Shaping a minibinder for the helical surface of Csm2

A binder for this site on Csm2, a bacterial CRISPR system Cms protein, faced a mixed chemical problem. The target's helices presented nonpolar side chains and an aromatic ring among lysines, glutamate and amides. Covering nonpolar surface is generally favorable, but a polar group stripped of water needs a new partner. The structures and binding outcomes described here were all computed, and none was tested by experiment.

Target sequence: MLDKKHELYKCDSLNMNEINSWILEGPNLALINSVNNFGEYLSKDLKNVKVVKKRKERTQDESITTSQIRQIFAKMKSIEAKGGFLERKEGEVKENKNAKIEFLMLKPLMAYAKKRHDTVGMMRLVERLDWAIDAVISADDLSERQKRFKNFCKLFEAILAYHRAHGGK

Starting binder, 68 residues: MDKEKVEEYSKIADLMEQYSMEEISDKMLEIYQNSDLEVLEALYEKFKKAGKALMVSLAAIQVKVAKE

The predicted pose of the binder on its target:
Amino acid sequence: MLDKKHELYKCDSLNMNEINSWILEGPNLALINSVNNFGEYLSKDLKNVKVVKKRKERTQDESITTSQIRQIFAKMKSIEAKGGFLERKEGEVKENKNAKIEFLMLKPLMAYAKKRHDTVGMMRLVERLDWAIDAVISADDLSERQKRFKNFCKLFEAILAYHRAHGGK
Amino acid sequence: MDKEKVEEYSKIADLMEQYSMEEISDKMLEIYQNSDLEVLEALYEKFKKAGKALMVSLAAIQVKVAKE
């Protein structure tokens, strides 16, 4: 029998296929339900994980708080506020060349946050966001990349909203 | 290669414990905007020697994008 920590360590909600579907096509009811379940996982399900250390059962908080990811979320919102991968200059819409490097730099920032907040919740959140970033960047052209970036922002916002809805802090 | 830029920018690694992740990100973006590939590659090597994992990862992405 696998212990309870091992079962909670495995997360089936919002898997890679669902992340790709959200990024490529945008939300639908089934995907929103998956994000809802993932928000519960990150908050309620991971709040009081029972683990065995030195042959004693202990309770650990493996959930996330929004403060642990807040600076990365703020950086995403900054990129979004500038128009994402597009910018308007002198009446024209063209590529914002700084957006690609700023967006890709979210990956090492997330890895750093995961190391500083060494919890199952942070590991799984960063894992999903890494998949989502890859799906945005793999777009064939600027217009598709911009569409996927907008879906990325919706995804991140939805994850945090449902985390809060399930009692996360 | 602009050795003065490499020396000046490498000092950010000494201060990273005092900066938030957002401040580090903003400073690395400034470095990217003001550096050619040779400077970025030199910074990558300096951060690697200093054992600054976050700075190494940021610089690696900057080098990759600059080559494109």

At the start, Met21 on the binder's second helix lay against target Gln71, Ile72, Tyr112 and Ala113. On its fourth helix, Leu54, Leu58, Ile61, Gln62 and Val65 ran along the target from Tyr112 past Pro108 and Met105 to Ile101. Binder Asp26 and Glu68 formed salt bridges with target Lys75 and Lys100, respectively. Each step made substitutions in the binder and was compared with the working design, the best one up to that point.

The first step, I12V/E17D, was predicted to bind more tightly and became the working design. Both substitutions shortened a side chain in the first helix while preserving its character. Neither position touched the target steadily before or after, so the contacts did not explain the gain.

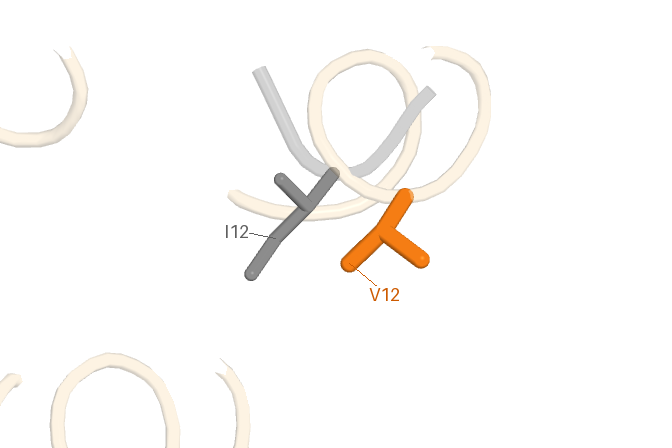
I12V is shown with no target residue near enough to draw; in the close-ups, old side chains are gray, new ones orange and target residues blue. Only one of the repeated predictions is pictured each time, with dashes for its possible hydrogen bonds; the text counts only contacts that most of the models share.

M16P reduced predicted binding. In the working design, binder Met16 had no steady target contact, and proline only grazed target Tyr112. Proline lacks the backbone NH that a helix uses for hydrogen bonding, so it may have disturbed the first helix. The substitution was dropped.

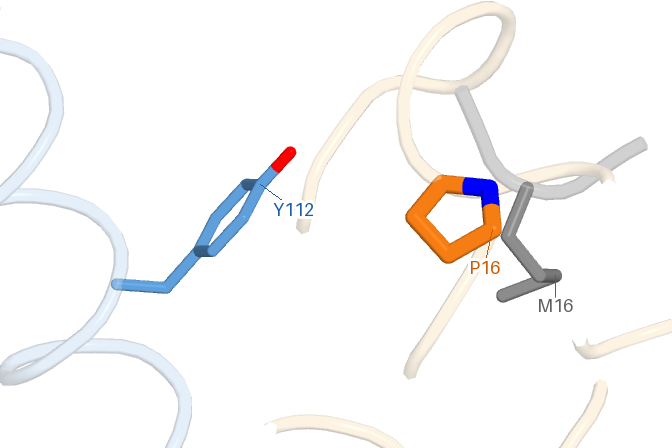
M16P is shown by target Tyr112, with the old binder laid onto the new pose.

With L54M, the binder was predicted to bind far more weakly, and leucine was retained. Leu54, in the fourth helix, had rested on target Leu109 and Tyr112, whereas methionine kept only Tyr112. Both side chains are nonpolar, which suggested that leucine's branched shape mattered as well as its greasiness.

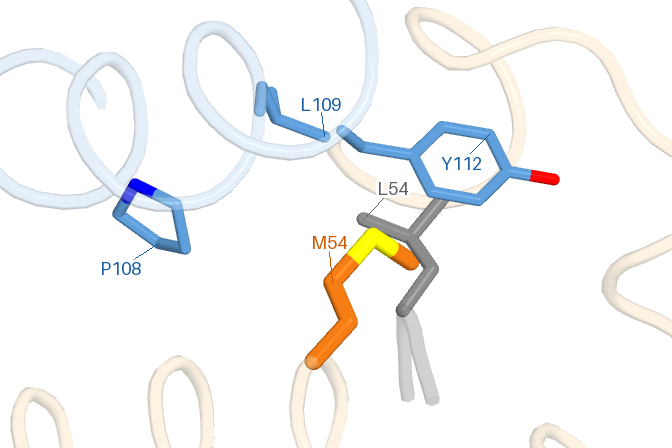
L54M is shown with target Pro108, Leu109 and Tyr112.

M21L/L54R was predicted to be very damaging and was discarded. The model could not place this variant reliably on the target. Binder Met21 had covered target Gln71, Ile72, Leu109 and Tyr112, while Leu54 shared the last two. Arginine brought charge to that nonpolar patch, a plausible cause, although the two substitutions were not separated.

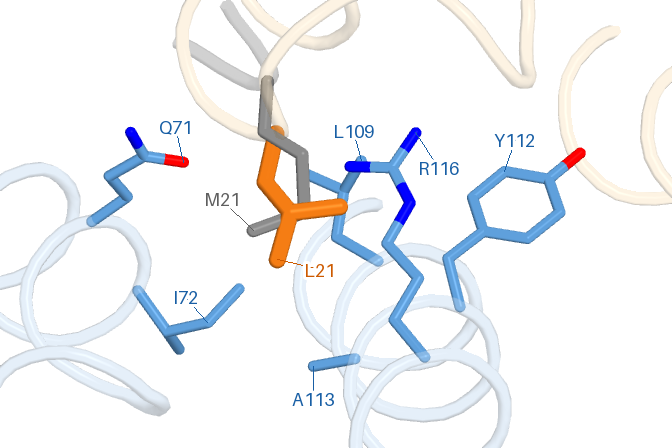
M21L is shown with target Gln71, Ile72, Leu109, Tyr112, Ala113 and Arg116.

Predicted binding fell sharply with M21N, which was also set aside. Asparagine still touched target Tyr112, but lost methionine's packing against Gln71, Ile72 and Leu109 and its backbone hydrogen bond to Gln71. A small polar amide was probably a poor cover for these carbon-rich surfaces.

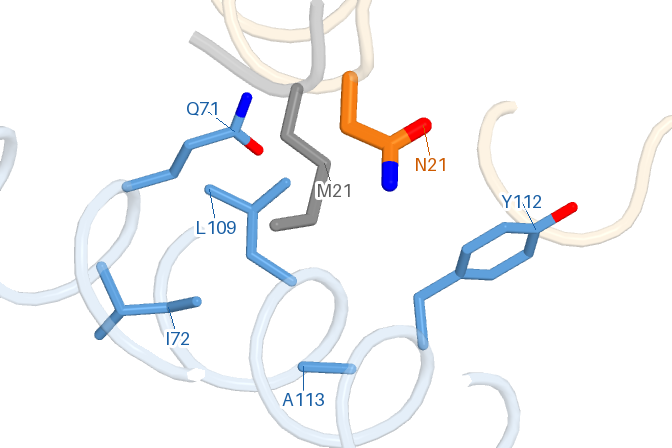
M21N is shown with target Gln71, Ile72, Leu109, Tyr112 and Ala113.

The triple substitution M21V/I61F/V65I was predicted to bind much worse, gave no dependable pose and was not kept. In the fourth helix, binder Ile61 had fitted against target Leu104 and Pro108, and Val65 against Ile101. Enlarging both may have crowded that face, but position 21 shrank at the same time, so no single cause could be assigned.

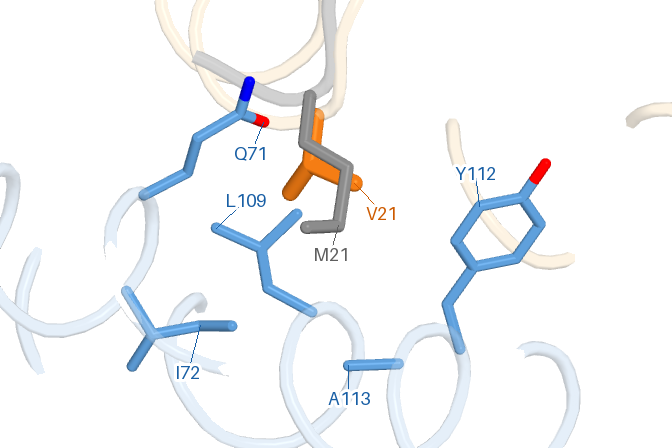
M21V is shown with target Gln71, Ile72, Leu109, Tyr112 and Ala113, the variant laid onto the earlier design's pose.

E68V greatly reduced predicted binding, so glutamate stayed. At the binder's end, beyond the fourth helix, Glu68 had paired with target Lys100. Valine could not form that salt bridge and found no steady contact of its own. Binder Asp26 also came close to the like-charged target Glu102. The terminal charge pair appeared valuable despite its peripheral position.

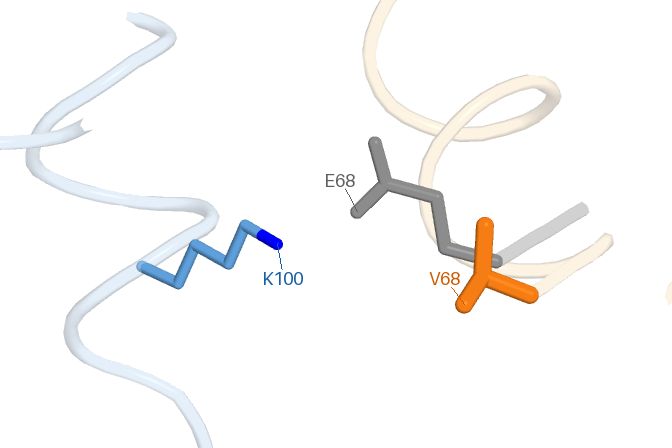
E68V is shown with target Lys100.

S57V/I61W was predicted to bind far more weakly and was rejected, with no trustworthy pose emerging. Binder Ser57 had just brushed target Pro108, and Ile61, one helical turn along, had lain on Pro108 and Leu104. Both replacements added bulk, perhaps more than the space between the helices allowed.

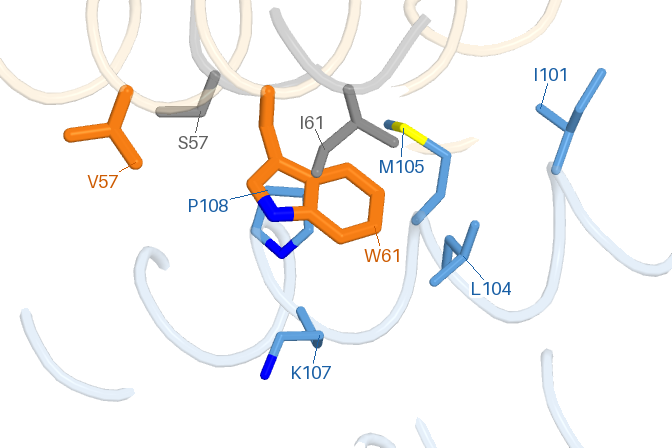
I61W and S57V are shown with target Ile101, Leu104, Met105, Lys107 and Pro108.

S57G was predicted to be advantageous and joined the working design. Glycine, like serine, made only glancing contact with target Pro108, so no new interaction accounted for the gain. Removing the side chain may have eased the approach of the fourth helix or avoided an unpartnered hydroxyl.

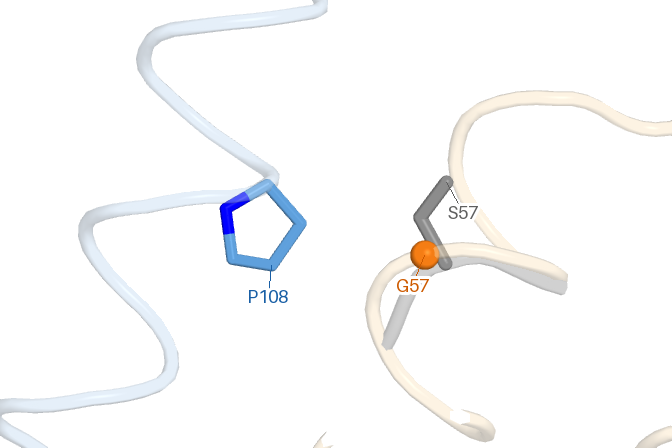
S57G is shown with target Pro108.

For L29A, predicted binding was much reduced, and the substitution went no further. Leu29, in the binder's second helix, had leaned on target Glu102, and the alanine variant could not be positioned with confidence. Even a charged residue offers methylene groups to pack against. Alanine may have been too short to reach them, or to support the binder's own fold.

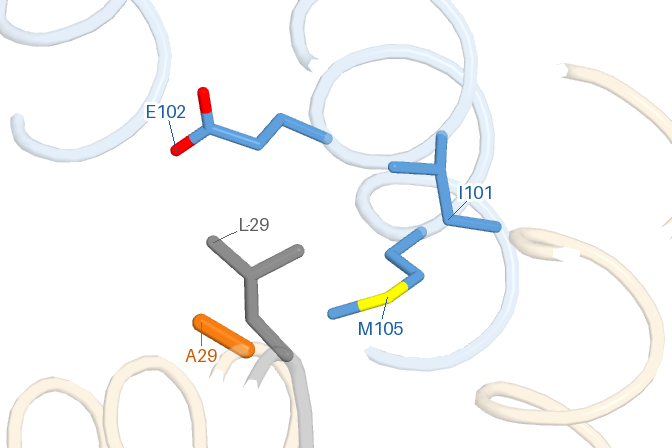
L29A is shown with target Ile101, Glu102 and Met105, the variant laid onto the earlier design's pose.

M21S/Q62W was predicted to bind much worse and was abandoned, again without a reliable pose. Serine offered little to replace methionine's cover of target Ile72 and Leu109. Tryptophan put a large ring where binder Gln62 had met target Ile101 and Met105. Either change could have been responsible.

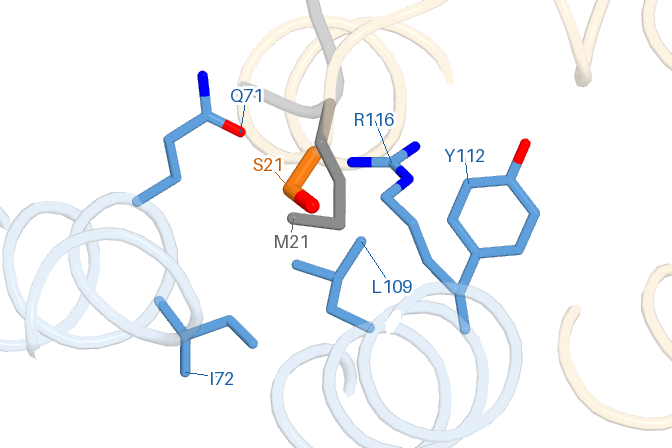
M21S is shown with target Gln71, Ile72, Leu109, Tyr112 and Arg116.

Predicted binding was improved by A13G/I24L/Q62L, and all three were carried forward. Binder position 13 remained out of steady contact, while Leu24 in the second helix newly grazed target Leu109. Leu62 kept the contact with target Ile101, a natural match for leucine, but gave up Met105.

Elsewhere, binder Met28 settled on target Met105, Asp17 hydrogen-bonded to Tyr112, and Ser25 hydrogen-bonded to Lys75, while binder Gln33 lost its hydrogen bond to Asn98. This looked like a small resettling of the interface, for which no one substitution could take credit.

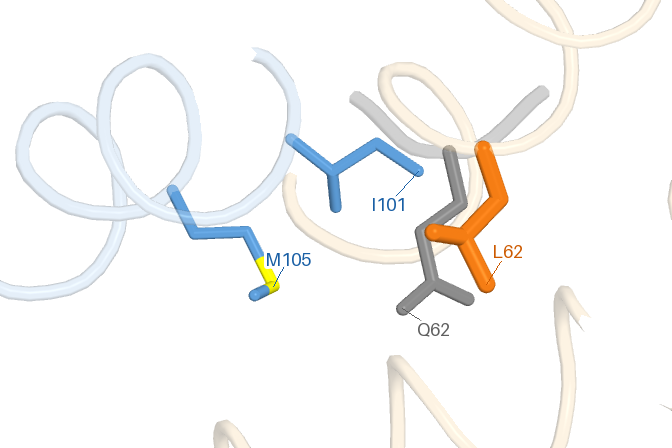
Q62L is shown with target Ile101 and Met105.

L29F/Q33N/L54I was predicted to be highly damaging, and the working design stood. Binder Leu29 by now lay against target Asn98, Ile101 and Glu102, Gln33 skimmed Asn98, and Leu54 spanned Pro108, Leu109 and Tyr112. The variant had no credible pose. Both leucine replacements stayed nonpolar, so altered shape was a possible explanation.

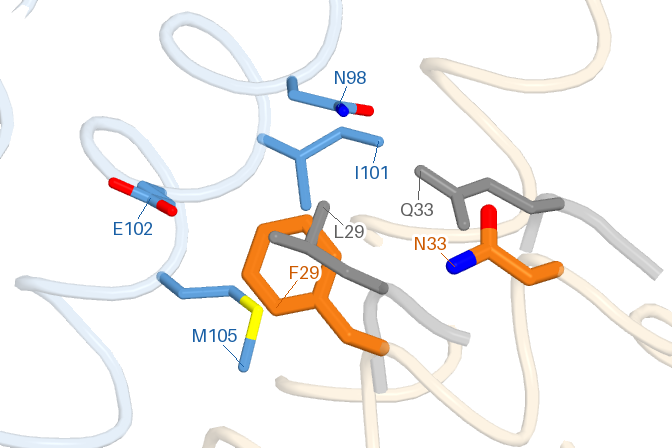
L29F and Q33N are shown with target Asn98, Ile101, Glu102 and Met105.

D17M/M21D/V65K was predicted to bind far more weakly and was not adopted. Its placement was too uncertain to read contacts from. The substitutions removed the binder carboxylate that bonded to target Tyr112 and introduced charges where Met21 had met Ile72 and Leu109, and where Val65 had met Ile101. Burying those charges would probably have been costly.

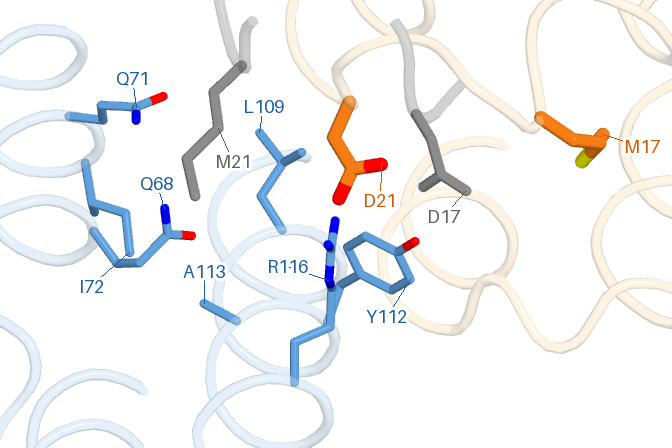
M21D and D17M are shown with target Gln68, Gln71, Ile72, Leu109, Tyr112, Ala113 and Arg116, the variant laid onto the earlier design's pose.

M21E/I61L also brought a large drop in predicted binding, yielded no convincing pose and was dropped. Glutamate approaches methionine in length but carries a charge ill suited to target Ile72 and Leu109. Leucine moved the branch point of binder Ile61, which had nestled among target Ile101, Leu104, Met105 and Pro108. Their separate effects remained unknown.

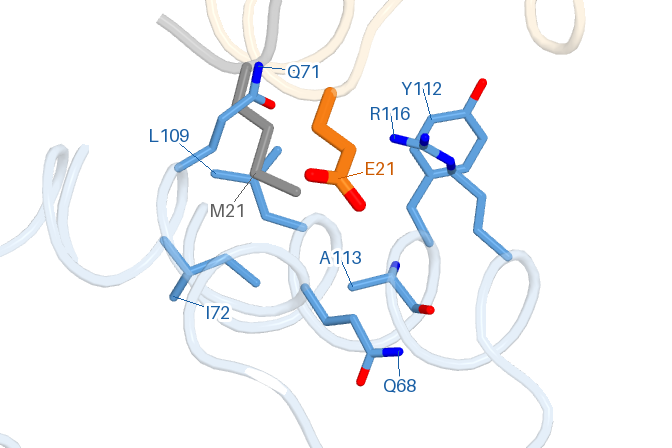
M21E is shown with target Gln68, Gln71, Ile72, Leu109, Tyr112, Ala113 and Arg116.

With L54D/L58N, the design was predicted to bind much worse, so both leucines stayed. Asp54 lost all steady contact with target Pro108, Leu109 and Tyr112, and Asn58 only brushed Met105 and Pro108, where leucine had packed. The hydrogen bonds from binder Asp17 and Ser25 disappeared too, and new contacts elsewhere did not compensate. Polar groups seemed poorly matched to this nonpolar stretch.

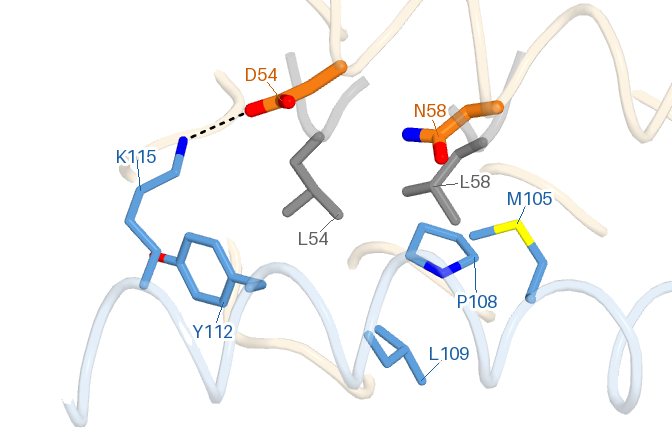
L54D and L58N are shown with target Met105, Pro108, Leu109, Tyr112 and Lys115.

M21V/M28G was predicted to be tolerated, leaving binding about unchanged, and did not replace the working design. Val21 preserved the contacts with target Gln71, Ile72 and Leu109 and added a backbone hydrogen bond to Gln71. Gly28 hardly reached target Met105, but binder Leu24 packed more fully on Leu109. Methionine was thus not essential at position 21 in this setting, hinting that the earlier valine variant had suffered from its other substitutions or its different background.

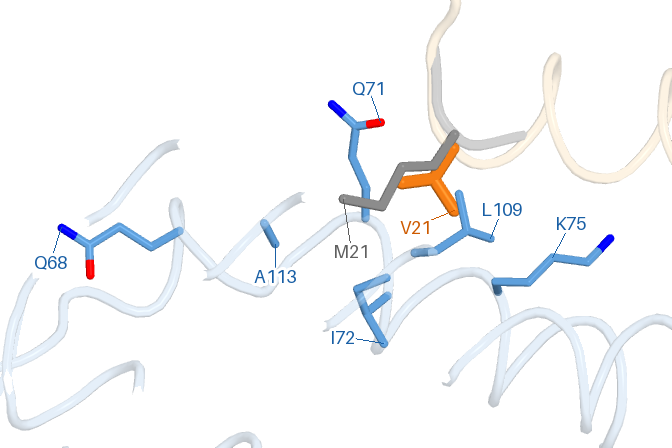
M21V is shown with target Gln68, Gln71, Ile72, Lys75, Leu109 and Ala113.

M16I/M28I/L54M was predicted to bind far more weakly and was discarded. All three binder positions kept their target partners: 16 grazed Tyr112, 28 lay on Met105, and 54 covered Pro108, Leu109 and Tyr112. Binder Glu68 came near the like-charged target Glu95, but another such pairing was relieved. The contacts explained little, although L54M had already been predicted to be damaging alone.

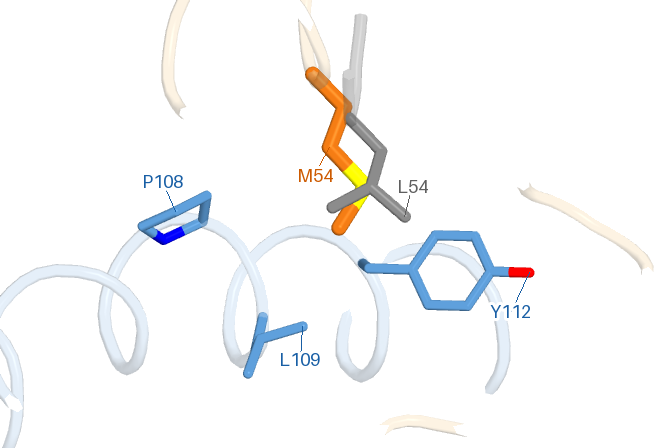
L54M is shown with target Pro108, Leu109 and Tyr112.

Predicted binding was greatly reduced by M21F/L24A/L58R, and none of the three was retained. Phe21 kept methionine's partners, but Ala24 no longer reached target Leu109, and Arg58 held Met105 while losing Pro108. Binder Asp17 lost its bond to target Tyr112, and binder Glu22 approached the like-charged Glu102. New hydrogen bonds from binder Ser25 and Gln33 apparently could not offset these changes.

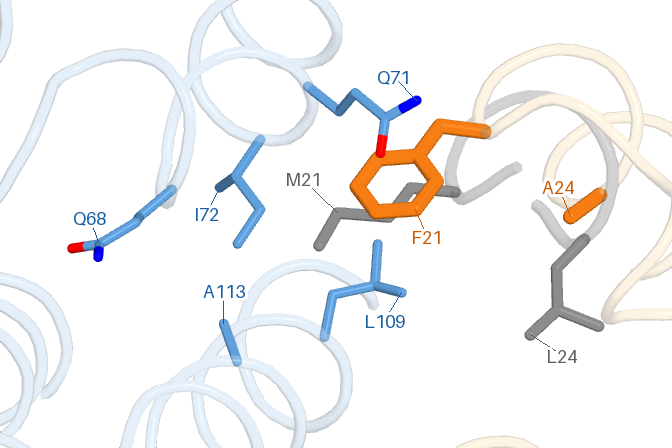
M21F and L24A are shown with target Gln68, Gln71, Ile72, Leu109 and Ala113.

The best design overall carried I12V/A13G/E17D/I24L/S57G/Q62L. It was predicted to bind much more tightly than the starting binder, and its interface was modelled with confidence.

Final binder: MDKEKVEEYSKVGDLMDQYSMEELSDKMLEIYQNSDLEVLEALYEKFKKAGKALMVGLAAILVKVAKE

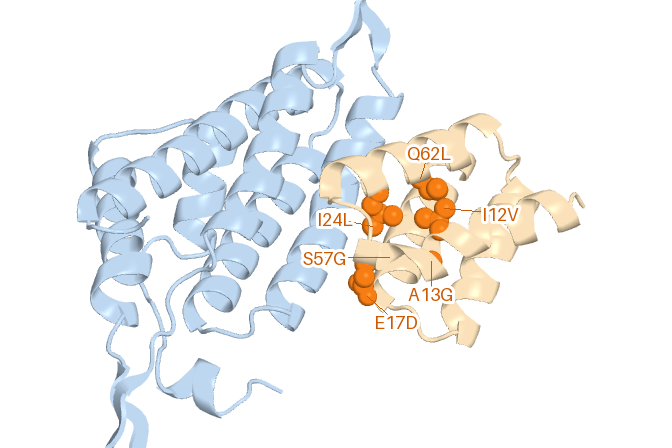
The final complex is shown with the target pale blue, the binder pale orange and side chains that differ from the start as orange spheres.

For this target, the predictions favored a closely fitted aliphatic face on the binder's second and fourth helices. Leu54 and Leu58 covered the target around Pro108, while Leu29, Tyr32, Ile61, Leu62 and Val65 converged on target Ile101. Position 21 suited a nonpolar side chain against target Ile72 and Leu109, either methionine or, alongside Gly28, valine. Position 57 did best as glycine. Around this core, the favored design paired binder Glu68 with target Lys100, Asp17 with Tyr112, and Ser25 with Lys75.

The predictions disfavored proline at binder position 16, alanine at 29, methionine at 54 and loss of the Glu68 salt bridge. Variants with polar or charged residues at 21, 54, 58 or 65, or aromatic rings at 21, 29, 61 or 62, also fared badly, though most carried several substitutions. Binder Asp26 and Lys64 remained near like charges on target Glu102 and Lys100, and whether changing them would improve predicted binding was left untested.